# Designing a minibinder for a Nocardia IrrE-like protein

The binder covers a mixed surface of strands, loops and helices on an IrrE N-terminal-like domain-containing protein from Nocardia, where aromatic and aliphatic side chains lie among charged ones.

Target sequence: MNRQVRAAVDESRLQAILDGIALTPPWTVGEFTTYMSGRLGKQIVLDPWRVHVPSASRCGALWVTEQELVVKYDPARSIRGQRQEIMHEMGHVLLEHRGDDHFEVTDSLLAEGLDVRRVREIMHRRHFDSIAEQEAEWLGTHLAGLSRGRPDDLHGAGHRAASLIELMWR

Starting binder sequence: MKKVKIKSPGSALKQIDMIEEKVAEYKKEGRLDELKEILKEEYSDNEKVQEFFLKVFENFVNQ

Modelled complex:
Amino acid sequence: MNRQVRAAVDESRLQAILDGIALTPPWTVGEFTTYMSGRLGKQIVLDPWRVHVPSASRCGALWVTEQELVVKYDPARSIRGQRQEIMHEMGHVLLEHRGDDHFEVTDSLLAEGLDVRRVREIMHRRHFDSIAEQEAEWLGTHLAGLSRGRPDDLHGAGHRAASLIELMWR
Amino acid sequence: MKKVKIKSPGSALKQIDMIEEKVAEYKKEGRLDELKEILKEEYSDNEKVQEFFLKVFENFVNQ
């Protein structure tokens, strides 16, 4: 029913978002995330999943703390696949000007008896829609096409000091 | 750290789906304690995110 109705993304608007990127491609994922960190005023941390993610649920993930944006990606995918996952999440970051693309974990939510069905309903109502995901995929695909190199390059500008700090603490 | 924003509710939903699948898999094998420790580590960067997803884990375990 509604799944067959395809939302039309405004490609001109999305292209304008890409055109606003003041970094000359091709770039590494690290170079791009450093650029985005500077633009946002927060560190972006690329943090590979340790849990094997089934292909049907395979995705990147993004959450924001007070200090950082944390991007999860599946290190078992091909390098091209890893870039695609990371850039999909960067698409969401580029779209966040709208302020309606997030779910807040609050003390009140945690104090309740958590019911996953209710949580899924809240997330669907609040900020999930097929246009936002299609827009993020459009941007992510184009960003991935402009990218080169490995996401796990610890010497890349986009890899955060958290990885280097962990090494230093040995 | 009073709150944490999960950007992209779709990403949060996919993480919930991943946890559901892993609970089913690990429960069949009697390895739920191992999964719990893995999830604690996955979300160790933020206490509130960790608490949220561990509650999701417990919800699926108890179904």

The 63-residue binder has a short strand and three helices. The strand and adjoining loop hydrogen-bond to the backbone of target L62, V64, F103 and V105, while the helices cover the regions around target W49 and M123. All structures and outcomes here are computed, not measured: each effect reflects how a predicted interface is rated.

Each variant is compared with the baseline, the best design so far, and its edits carry forward only if it becomes the new baseline.

## I16->W

Q: What does a bulkier side chain do in binder helix 1?

A: I16->W is predicted to be neutral. Isoleucine rests against target R120, and tryptophan also reaches V116 and M123. Packing is lost elsewhere, including between binder F52 and target V105, which may cancel the gain.

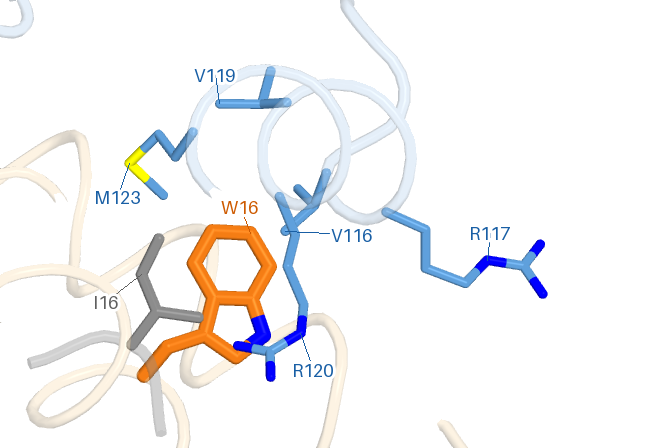
I16->W near target V116, R120 and M123, with the old side chain gray, the new one orange and target residues blue. Dashes in these pictures mark polar contacts in a single prediction; some don't hold up in repeat predictions, and the text doesn't count them.

## M1->K

Q: Does lysine at the binder's N-terminus matter?

A: M1->K leaves predicted binding about the same. Methionine only grazes target E66, and lysine finds no lasting partner despite that nearby negative charge.

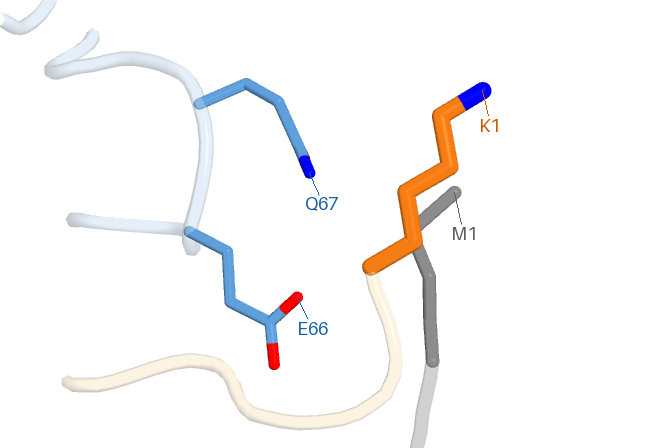
M1->K beside target E66 and Q67.

## Y43->R

Q: How does arginine compare with tyrosine in binder helix 2?

A: Y43->R is predicted to be tolerated. Tyrosine lies against target W49 and W63. The variant cannot be placed reliably, so whether arginine replaces that packing is unknown.

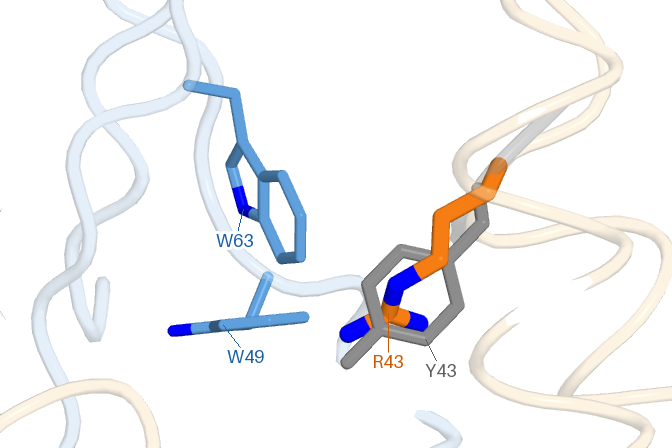
Y43->R with target W49 and W63.

## S11->L/I38->L

Q: What happens when leucines enter binder helices 1 and 2?

A: S11->L/I38->L has little predicted effect. In the baseline, serine hydrogen-bonds to the backbone of target G60 and touches A61, while isoleucine meets target V51. The new arrangement is too uncertain to assign contacts to either leucine.

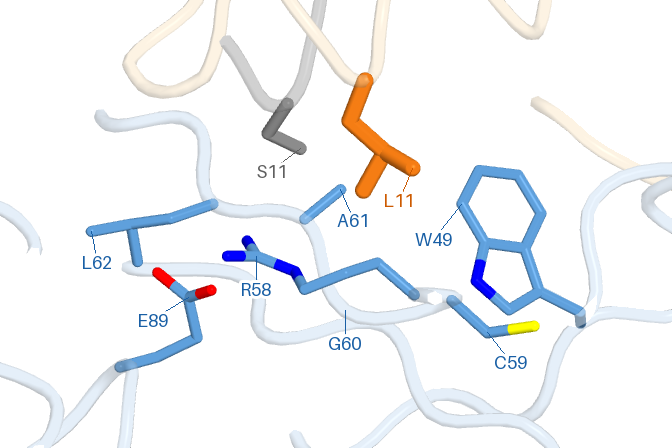
S11->L near target C59, G60 and A61.

## K3->R/K5->R

Q: Does the type of positive side chain matter on the binder strand?

A: With K3->R/K5->R, predicted binding is essentially unchanged. Binder K3 forms a salt bridge with target E104, while binder K5 pairs its backbone with target V64 and touches H102. Arginine preserves the charges, but its contacts cannot be modelled confidently.

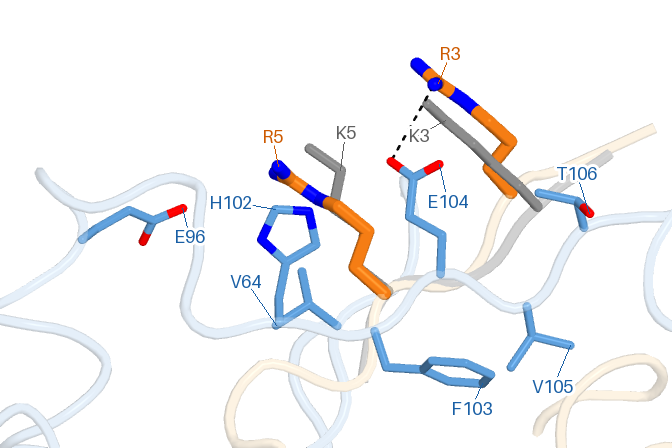
K3->R/K5->R with target V64, H102 and E104.

## V4->K

Q: What follows from adding a charge to the binder strand?

A: The V4->K variant is predicted to bind worse. Valine makes a backbone hydrogen bond with target V105, and its branched side chain suits a strand. Lysine may support that pairing less well, though the variant's placement is uncertain.

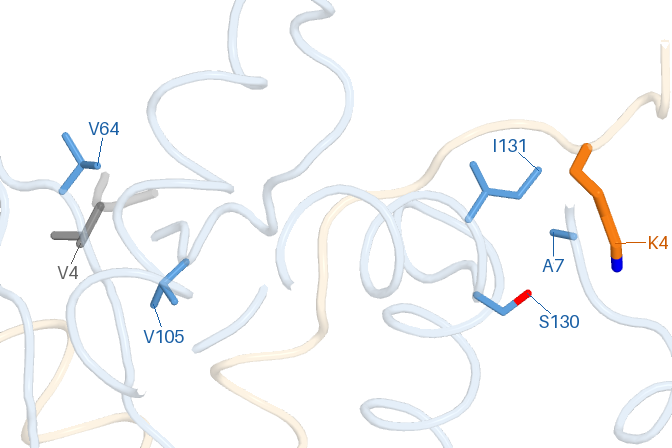
V4->K laid onto the earlier design's pose, with target V64 and V105.

## P9->L

Q: How does leucine fare at the start of binder helix 1?

A: The modelled interface improves with P9->L, which becomes the baseline. Leucine keeps proline's contacts with target D101, H102, M123 and H127, adds F103 and R126, and makes a backbone hydrogen bond to D101. Its longer reach and backbone NH, which proline lacks, plausibly outweigh some lost packing elsewhere.

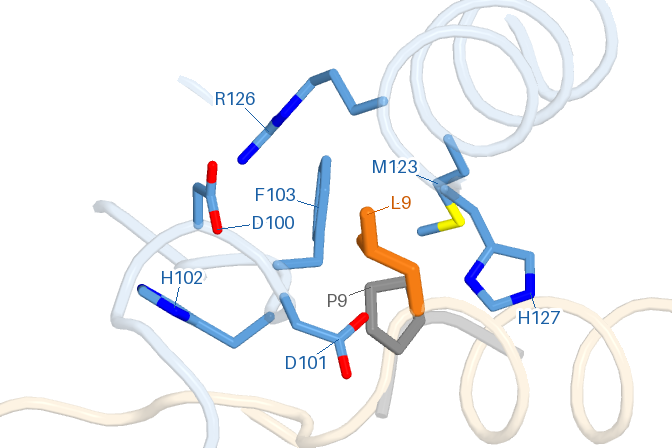
P9->L among target D101, F103, M123 and R126.

## S11->G

Q: What does removing a side chain early in binder helix 1 do?

A: The predicted effect of S11->G is strongly positive, and it joins P9->L in the baseline. Serine's hydrogen bond to target G60 disappears, and glycine only brushes C59 and G60. Elsewhere, binder I6 gains packing with target W63, binder K7 a salt bridge with target D101, and binder S8 a hydrogen bond to target E89, although binder L9 loses some contacts.

Glycine may let the neighbouring segment settle differently. Size alone is an incomplete explanation, since leucine here, alongside I38->L, is predicted to be tolerated.

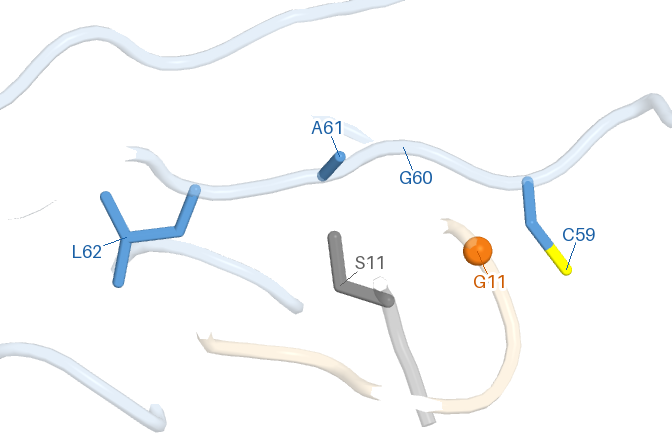
S11->G beside target C59, G60, A61 and L62.

## S8->D/K48->L

Q: What comes of adding an acid to the binder's loop before helix 1 and removing a charge from helix 3?

A: S8->D/K48->L is predicted to be advantageous, and both edits enter the baseline. Aspartate exchanges serine's hydrogen bond to target E89 and contact with A61 for packing against E89 and H92. Leucine touches target D107 but loses lysine's salt bridge to it and contact with L110.

These contacts do not readily explain the gain, especially as aspartate sits near the like charges of target E89 and E133. New packing of binder V4 on target V105 and binder L9 on target F103 may contribute. Neither edit can be credited alone.

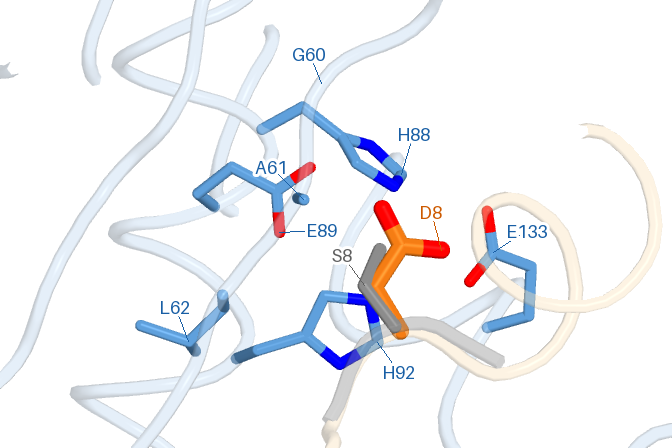
S8->D near target E89, H92 and E133.

## E41->S

Q: Does a small polar residue in binder helix 2 make a difference?

A: E41->S is neutral in the prediction. Glutamate has no stable target partner. Serine's backbone hydrogen-bonds to target R50, apparently adding little.

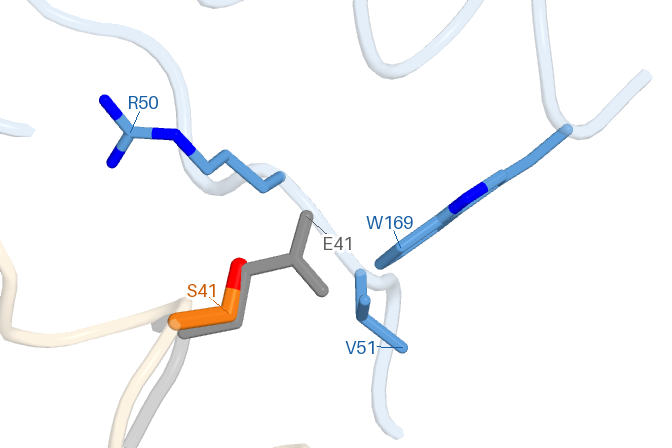
E41->S with target R50 and V51.

## K5->I

Q: How does a branched hydrophobic residue compare with lysine on the binder strand?

A: The modelled interface holds steady with K5->I. Both residues pair with the backbone of target V64 and lean on H102, suggesting that the charge is dispensable.

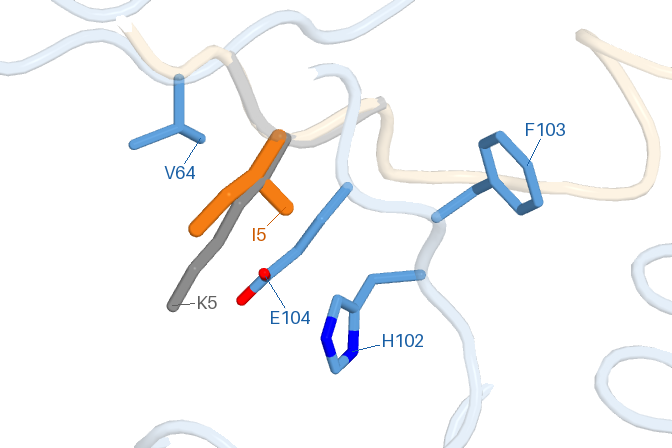
K5->I beside target V64 and H102.

## D8->L/M18->Y

Q: What happens with leucine before binder helix 1 and tyrosine within it?

A: D8->L/M18->Y is predicted to be severely damaging. The binder shifts: position 8 leaves target E89 and H92 for W63, F103 and V105, while position 18 leaves target V53 for S55 and R58.

The strand pairing slips too, with binder I6 now bonded to target V105, and binder K3 loses its salt bridge to target E104. Leucine may draw the chain out of register by settling among hydrophobic groups, but tyrosine's share cannot be separated.

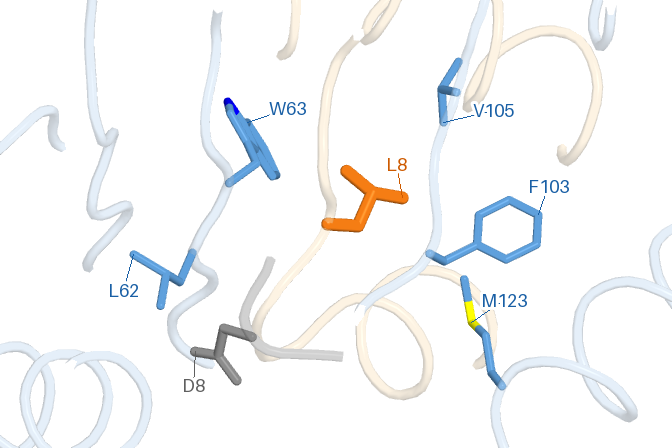
D8->L with the old binder laid onto the new pose, near target W63, F103 and V105.

## K22->G

Q: What does glycine do late in binder helix 1?

A: Predicted binding hardly changes with K22->G. Lysine lies against target V53 and hydrogen-bonds to the backbone of P54, whereas glycine only skims V53. New contacts, including binder Y26 against target P54, may compensate.

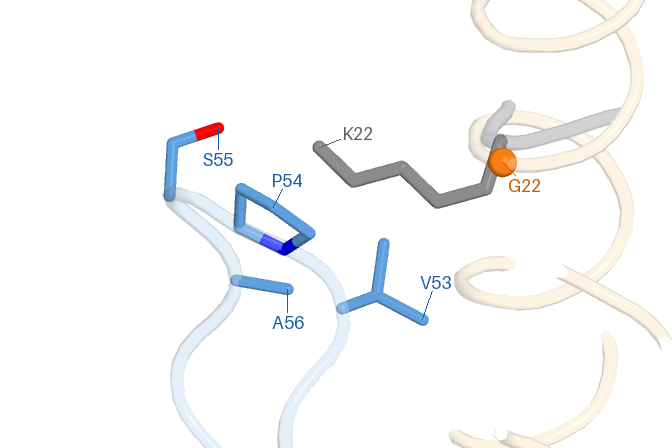
K22->G near target V53 and P54.

## K3->H/Q63->F

Q: How do ring side chains fare near the binder's two ends?

A: K3->H/Q63->F is predicted to be tolerated, without clear benefit. Histidine touches target E66 and E104 but lacks lysine's salt bridge. Phenylalanine turns glutamine's marginal contact with target V116 into packing against V116 and R117. The effects may cancel or both be small.

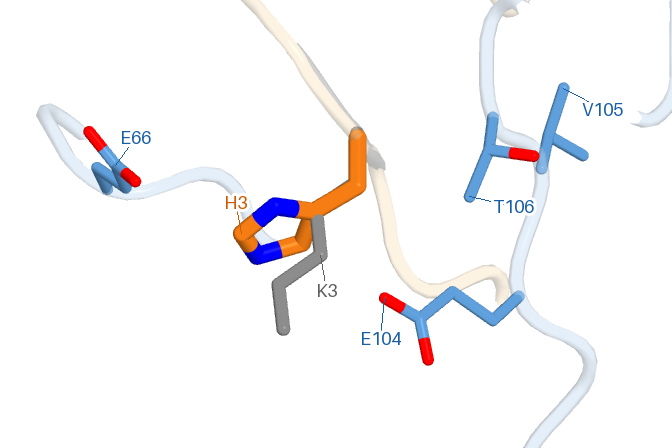
K3->H with target E66 and E104.

## E51->I

Q: Does replacing an acid with a hydrophobic residue matter in binder helix 3?

A: The predicted effect of E51->I is negligible. Both side chains rest on target L110, so glutamate's carbon stem may already provide enough packing.

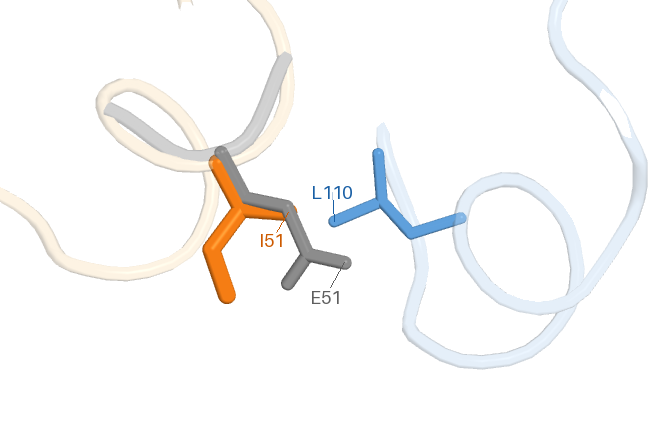
E51->I beside target L110.

## K2->I/K22->L

Q: What if lysines in the binder's N-terminal loop and helix 1 become hydrophobic?

A: The modelled interface deteriorates with K2->I/K22->L. Position 2 stays at the fringe of target V105, T106 and D107. Position 22 keeps target V53 but loses the hydrogen bond to P54, an unlikely sole cause because the neutral K22->G loses it too. Lost packing of binder V4, I6 and L9 against target V105, W63 and M123, respectively, may matter more. Which edit is responsible remains unresolved.

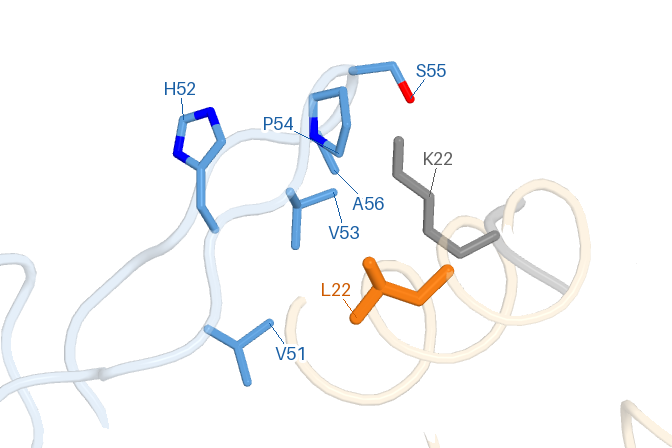
K22->L near target V53 and P54.

## The resulting design

The best design carries S8->D/P9->L/S11->G/K48->L. It is predicted to bind far better than the start, with a confidently modelled interface.

Final sequence: MKKVKIKDLGGALKQIDMIEEKVAEYKKEGRLDELKEILKEEYSDNELVQEFFLKVFENFVNQ

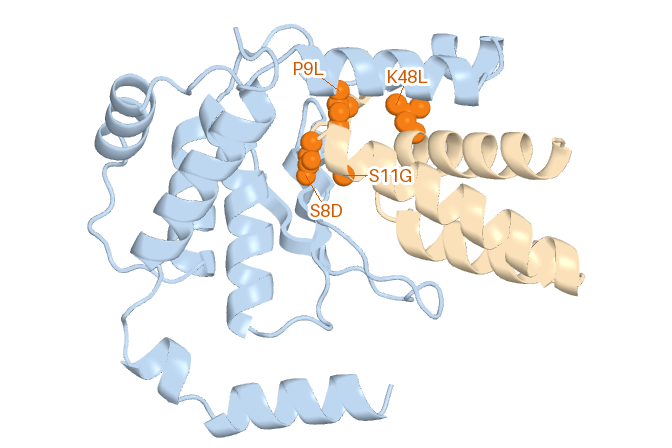
The final complex, with the target pale blue, the binder pale orange and side chains that differ from the start as orange spheres.

## What this target wants from a binder

The predictions favor a strand and loop at binder positions 4 to 7 that pair with the backbone of target V105, V64, F103 and L62, with branched hydrophobic residues at 4 and 6 against target W63 and V105. Just beyond, they favor leucine at 9, reaching target F103 and M123, and especially glycine at 11. Aspartate at 8 and leucine at 48 are supported only as a pair.

The binder's helices supply much of the remaining modelled interface. Aromatic F52 covers a hydrophobic patch including target F103, L114 and M123, binder Y43 meets target W49 and W63, and binder acids D17 and E20 pair with target R120. Of these, only position 43 is varied, and it appears to tolerate arginine.

The predictions argue against lysine at binder position 4, K2->I/K22->L and above all D8->L/M18->Y. Extra bulk at 16 or hydrophobicity at 5 and 51 offers no clear predicted gain, so any added contact is best judged by what happens to the strand pairing and packing around it.